# Side-chain substitutions in a minibinder against ribonuclease VapC

The target is VapC, a bacterial ribonuclease from a family known as the toxins of toxin–antitoxin systems. The site is an extended surface of helices, loops and short strands, which a 92-residue minibinder covers with two helices and a long tail.

Target sequence: MSLLVDTSVWSLAFRRDGQQGVPEVGALRAALQGADQVFTTGLVLQEVLQGFAGPKNRDELVERLSVLAFLQPDKQDHIAAAGIRNSCRRRGVQIGTIDALLIQLCQRYDLTLLTTDQDFQAASQHVDVRLWV

Starting binder sequence: GLTLAELERKFRQAVRLQRRIRRTQKRIRRALRSGDMRAARRLQRRLRRLKREQQPFMRLQPPLLRVVQGEDPDVDLDRFDDPFFNANGGRR

Predicted starting complex, target first:
């Protein structure tokens, strides 16, 4: 399986008190052990780094995260993500700009989205995205 | 080990490989819809080869597991504070 791991899962994994009984964190750990290839993108990287106060800790984390395959959206990805957000909106589902872009990248690269954000479950009923369950 | 630049170049290769995997999967679905079983089997063999090419990239991931588990001495998770996400994973 090829996973795009949303910031919500990284955040829970990094919180010392937030890991108990969270299947999505277990899936991330299994993937890193070799079960799945993990992909990331610049917006997720930025969100993860924003959780660390000092530049040294952020620099070390950037180095460690460099083992992940990195997706860079192009102009067409942004155009398509706008369409995804609008399609969800027409169906009464509100997703954010970043959420729509992650869906687009999962469609473009045939990735499974690993997230704890319930908005993606609602979106998946109306747009084509595979969620890890 | 590899430098950061070498790792980034290698993972651009992993992204290109994922695109080839996606195209091959689409071609398999098209061949099956058309009943062309010889093409489907040939493309399925190609897909297996492409997935084997992913293995070297996946083998670079285990050291990051130590960070996720709080076992990397150079990444201090006690200093992690994520004010941008709520407990249910939604963006603030």

Every structure and outcome here reflects a computed view of the interface, and none is a laboratory measurement. Substitutions are always in the binder, and each variant is built from and compared with the best design so far.

## R to V at position 19, V to W at position 75

In the first helix, R19 rests on target Y109, close to the like-charged target R108. In the tail, V75 lies against target E60 and L61. The predicted effect of the pair is reduced target engagement, so neither is kept.

V19 still meets target Y109, while W75 reaches target F14, F52, L61 and R64. The bulky indole may disturb the surrounding fit, but either substitution could be responsible.

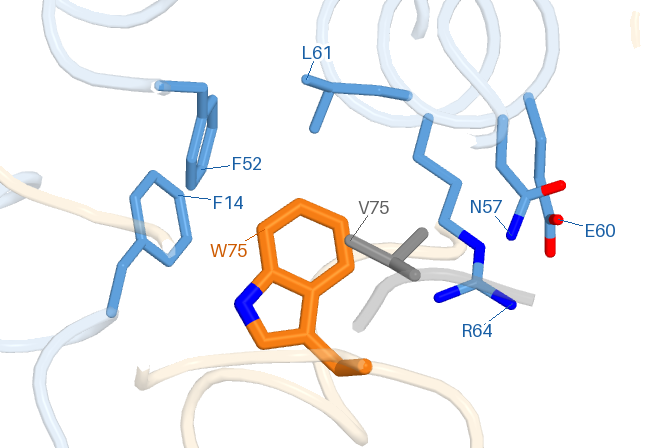
V to W at position 75, with the old side chain gray, the new one orange, and target residues including F14, F52, L61 and R64 blue. Here and below, any dashes link polar atoms that lie close in one sampled model; the description keeps to bonds found in a majority of the models.

## M to H at position 58, R to M at position 91

M58, in the second helix, sits against target D36 and Q37. Near the tail's end, R91 forms salt bridges with target D6, E47 and D99. For this variant, predicted affinity declines sharply, and the pair is dropped.

No reliable bound arrangement emerges. A flexible hydrophobic side chain and a positive charge are replaced together, so their effects cannot be separated.

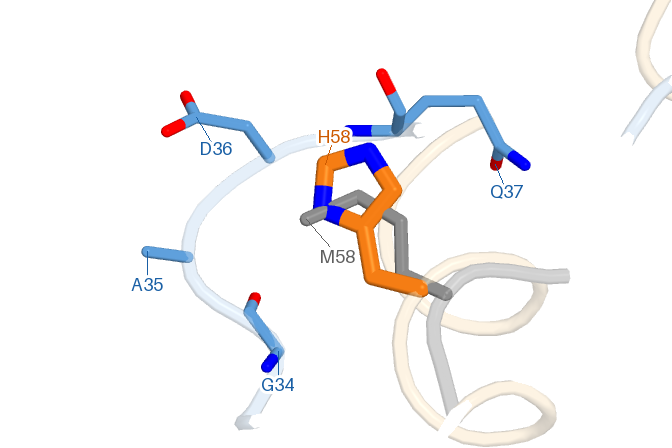
M to H at position 58, with target G34, A35, D36 and Q37.

## G to N at position 90

Tail residue G90 only grazes target D117. The variant is expected to bind about as well as the best design so far, and glycine stays.

N90 brushes target T116, and binder R91 loses its salt bridge to target D6, suggesting that this stretch tolerates some rearrangement.

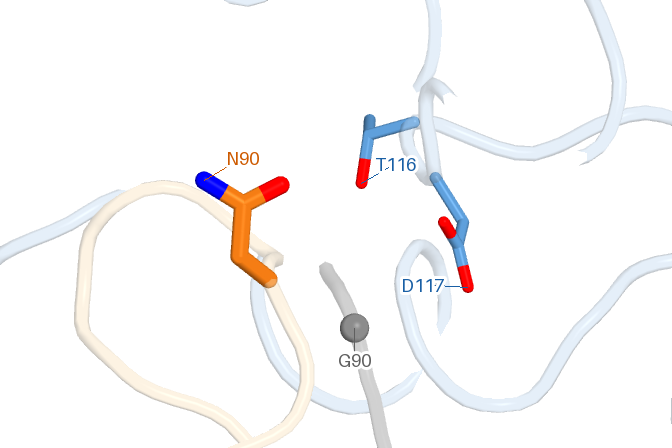
G to N at position 90, with target T116 and D117.

## V to S at position 75

V75 presents a branched, nonpolar side chain to target E60 and L61. Against the best design so far, the serine variant is predicted to bind far more weakly, so valine stays.

The complex cannot be modelled with confidence. Serine is smaller and polar, and plausibly removes packing that holds the tail down.

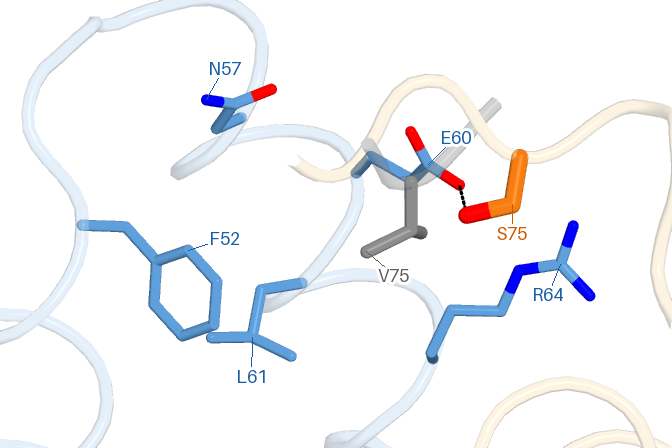
V to S at position 75, with target F52, N57, E60, L61 and R64.

## Q to M at position 18

Q18, in the first helix, hydrogen-bonds to target S2 and the Y109 backbone while nestling against target F39, Y109 and L111. Binding-wise, the variant is predicted to be impaired, and it is set aside.

Methionine preserves the packing but loses the hydrogen bonds. The site therefore seems to reward glutamine's amide as well as its shape.

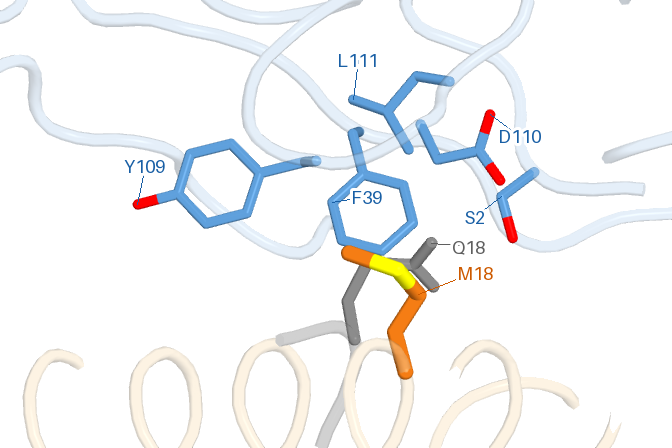
Q to M at position 18, with target S2, F39, Y109 and L111.

## L to K at position 7, Q to R at position 18

L7, early in the first helix, lightly contacts target S66, while Q18 bonds to target S2 and Y109. The computed effect is a large drop in engagement, and neither substitution is kept.

There is no dependable pose to inspect. Arginine may be too long or too charged for glutamine's niche, though the lysine could also contribute.

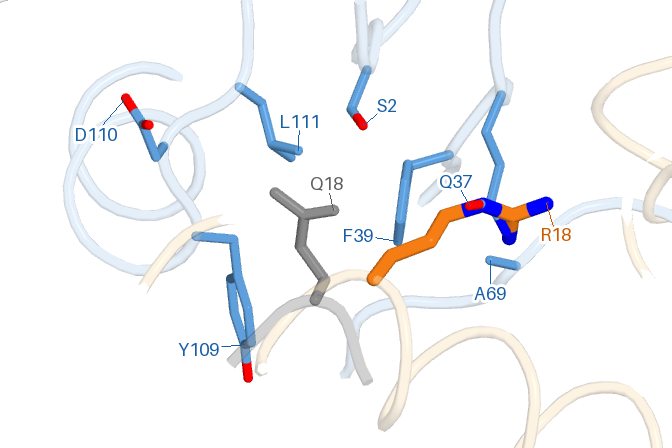
Q to R at position 18, laid onto the earlier design's pose, with target S2, F39, Y109 and L111.

## L to E at position 60

L60, in the second helix, just reaches target V67. Predicted affinity holds steady, and leucine stays.

Glutamate makes the same marginal contact, so this position probably lies far enough outside the interface to accept a charge.

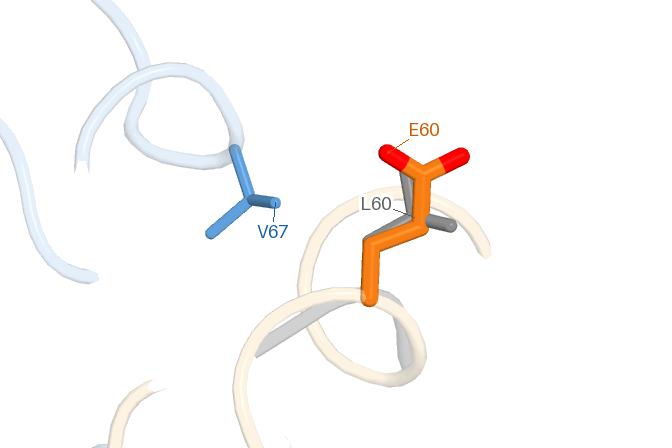
L to E at position 60, with target V67.

## L to I at position 4

L4, near the beginning of the first helix, skims target E63 and S66. The variant is expected to bind about as well as the best design so far and is not carried forward.

Isoleucine has no persistent target contact, and there was apparently little to lose.

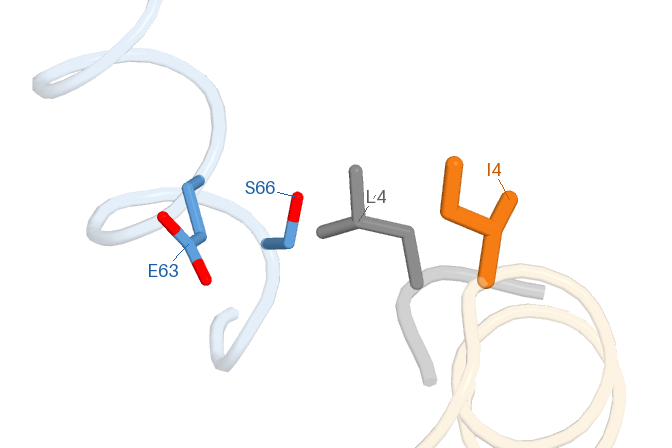
L to I at position 4, with target E63 and S66.

## Q to F at position 25, R to E at position 79

Q25, in the first helix, grazes target D110. Tail residue R79 sits loosely beside target G51, F52, A53 and N57. This variant is predicted to bind tighter than the best design so far, and both substitutions carry forward.

F25 remains peripheral. E79 settles against target F52, A53 and N57, hydrogen-bonding to N57 and the backbone of A53 and G54. A carboxylate suits exposed backbone NH groups in a loop, which offers a plausible explanation, although neither substitution is tested alone.

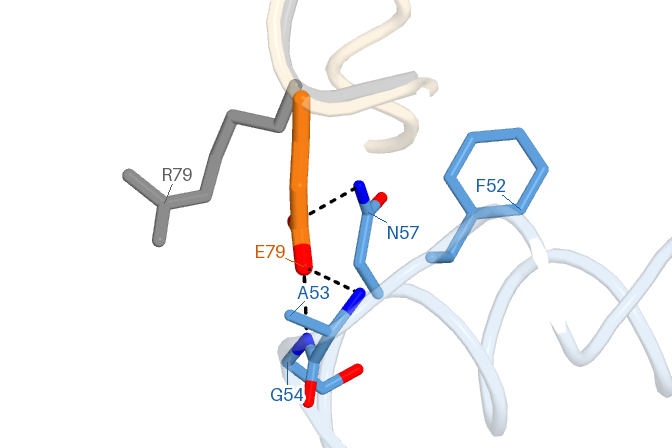
R to E at position 79, with target F52, A53, G54 and N57.

## R to A at position 22

R22, in the first helix, hydrogen-bonds to the backbone of target Q107 and R108 and lies along target R108, Y109 and D110. Modelled binding is improved, and alanine carries forward.

A22 gives up the hydrogen bonds but still touches target Y109 and D110. Alanine favors helices, and removing a flexible positive side chain near target R108 may outweigh the lost bonds. The contacts alone do not explain the gain.

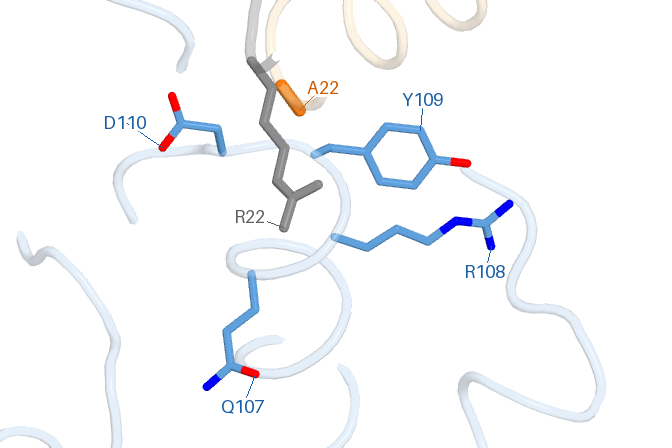
R to A at position 22, with target Q107, R108, Y109 and D110.

## G to S at position 1, M to I at position 58

The terminal G1 has no lasting target contact, while M58 now covers target A35, D36 and Q37. Predicted engagement is comparable to that of the best design so far, and the pair is not kept.

S1 stays unengaged, and I58 meets target G34, D36 and Q37. One hydrophobic side chain seems able to stand in for another here.

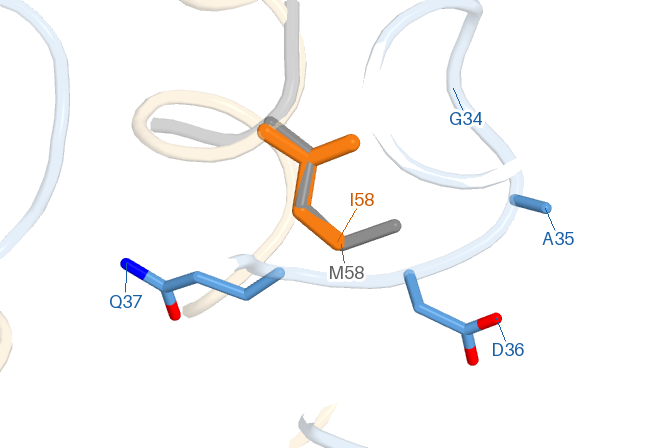
M to I at position 58, with target G34, A35, D36 and Q37.

## R to F at position 91

R91 pairs with the acidic target residues D6, E47 and D99 and leans on target I98. Computed affinity holds steady, so arginine stays.

F91 finds no stable partner, but neighboring binder R92 picks up a salt bridge to target D6. A mobile tail end may be compensating, or the original salt bridges may contribute little.

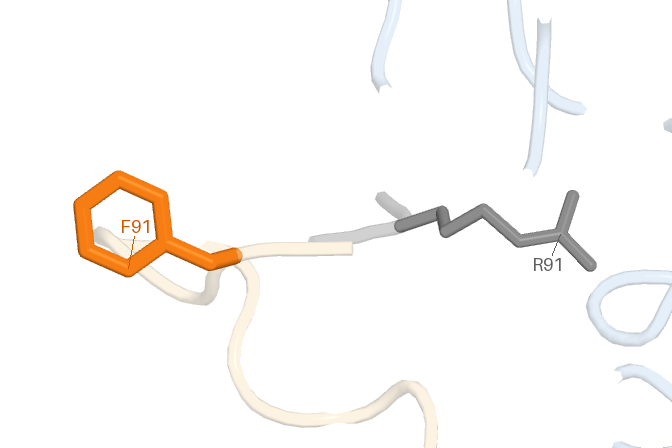
R to F at position 91, with the old binder laid onto the new pose and no target residue close enough to draw.

## F to T at position 80

F80, midway along the tail, fits among target S11, F14, R15, G51 and F52. The variant is predicted to bind less avidly than the best design so far, and it is dropped.

Threonine touches target F52 and hydrogen-bonds to the target G51 backbone, but no longer spans the pocket. Binder E79 also loses its hold on target A53. A small polar group appears to be a poor replacement for the ring among these aromatic neighbors.

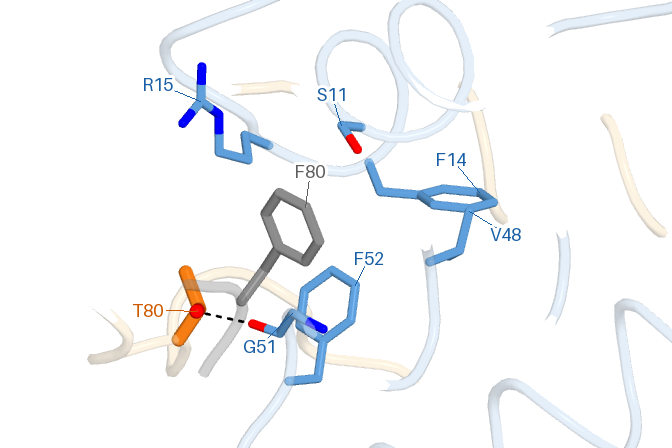
F to T at position 80, with target S11, F14, R15, G51 and F52.

## D to N at position 74, R to A at position 91

Tail residue D74 forms a salt bridge with target R64 but also sits against the like-charged target E60. R91 engages target D6, E47 and D99. The variant and the best design so far are predicted to bind about equally, so nothing carries forward.

N74 retains contact with target E60, and A91 has no steady partner. Losing both an attraction and a repulsion at position 74 may roughly cancel, and the R91 salt bridges again look dispensable.

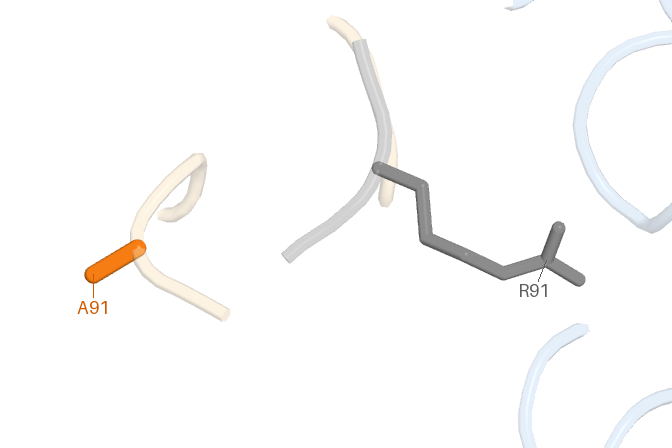
R to A at position 91, with the old binder laid onto the new pose and no target residue near enough to show.

## Q to R at position 61

Q61, in the second helix, hydrogen-bonds to target Q37 and the backbone of target A31, D36 and V38, while resting on target L32 and V38. Predicted binding is severely impaired, and glutamine stays.

Arginine bonds to the backbone of target A31, G34 and D36 but loses target Q37 and V38. Glutamine's amide both donates and accepts hydrogen bonds, whereas the longer arginine side chain only donates, so it probably cannot satisfy the same backbone pattern.

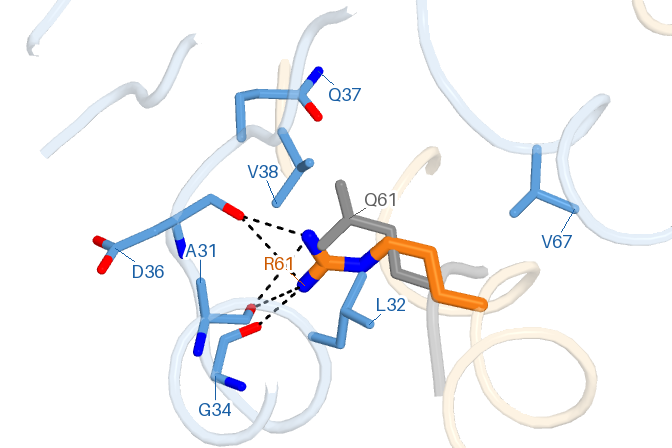
Q to R at position 61, with target A31, G34, D36, Q37 and V38.

## R to P at position 91

R91 again starts out paired with target D6, E47 and D99. Predicted engagement with proline is comparable, and arginine stays.

P91 only skirts target Q94, I95 and G96. Tolerance of such different side chains suggests that these salt bridges add little net benefit, perhaps because ordering the tail and stripping water from the charges is costly.

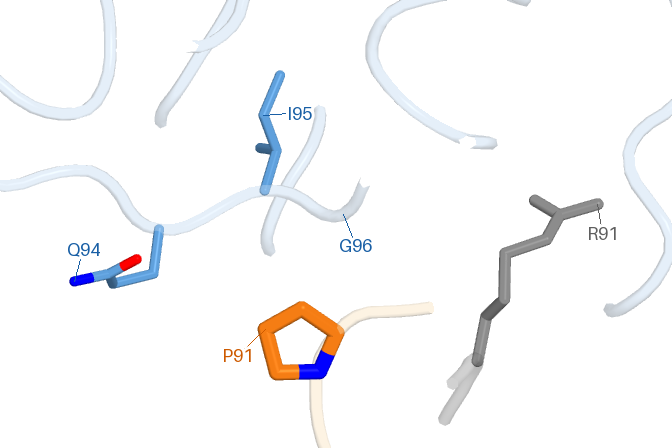
R to P at position 91, with the old binder laid onto the new pose beside target Q94, I95 and G96.

## F to S at position 11

F11, in the first helix, lies across target V67, L68 and A69. Predicted affinity improves, and serine carries forward.

S11 hydrogen-bonds to the backbone of target F70, and binder L7 now rests on target V67. The smaller residue may let the helix seat more closely while satisfying a polar backbone group.

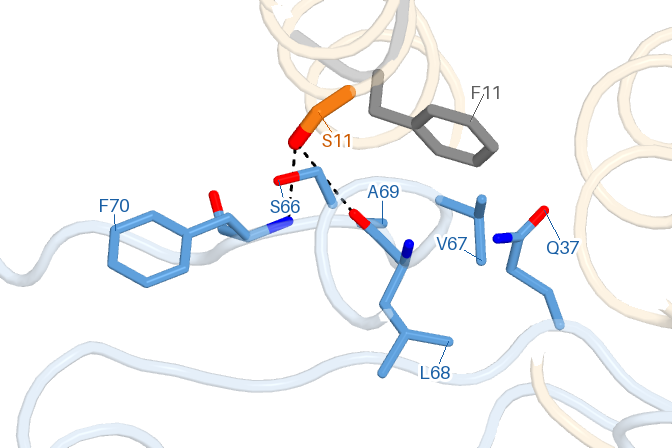
F to S at position 11, with target V67, L68, A69 and F70.

## The final design

The best design overall combines F to S at position 11, R to A at position 22, Q to F at position 25 and R to E at position 79. It is predicted to bind far better than the start, and its interface is modelled with confidence.

Final binder sequence: GLTLAELERKSRQAVRLQRRIARTFKRIRRALRSGDMRAARRLQRRLRRLKREQQPFMRLQPPLLRVVQGEDPDVDLDEFDDPFFNANGGRR

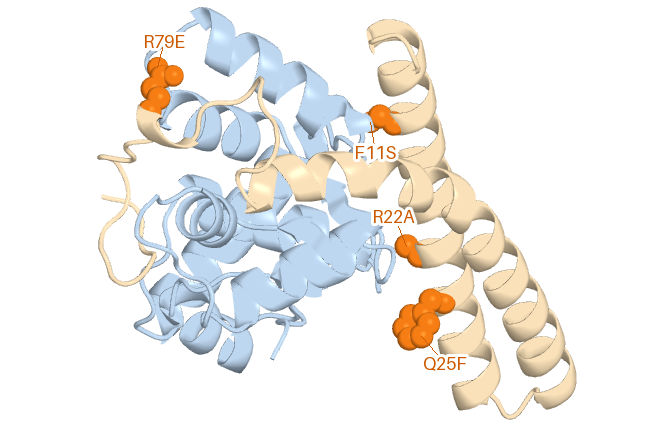
The final complex, with the target pale blue, the binder pale orange and side chains that differ from the start as orange spheres.

## What this target wants from a binder

The predictions favor polar side chains matched to the target's backbone: glutamine at binder positions 18 and 61, serine at 11, and probably glutamate at 79, which is tested only alongside phenylalanine at 25. They also favor alanine over arginine at 22.

For packing, they favor a compact hydrophobic residue at 75 and an aromatic ring at 80, with methionine or isoleucine acceptable at 58. Binder L64, L65 and V68 cover the patch around target L32, and binder L77 meets target F14 and F52, though no variant tests these. Positions 4, 60, 90 and 91 look tolerant.

The predictions argue against arginine at 61, giving up the amide at 18, and small polar residues at 75 or 80. Throughout, how well a side chain fits its site appears to matter more than its bulk or the salt bridges it displays.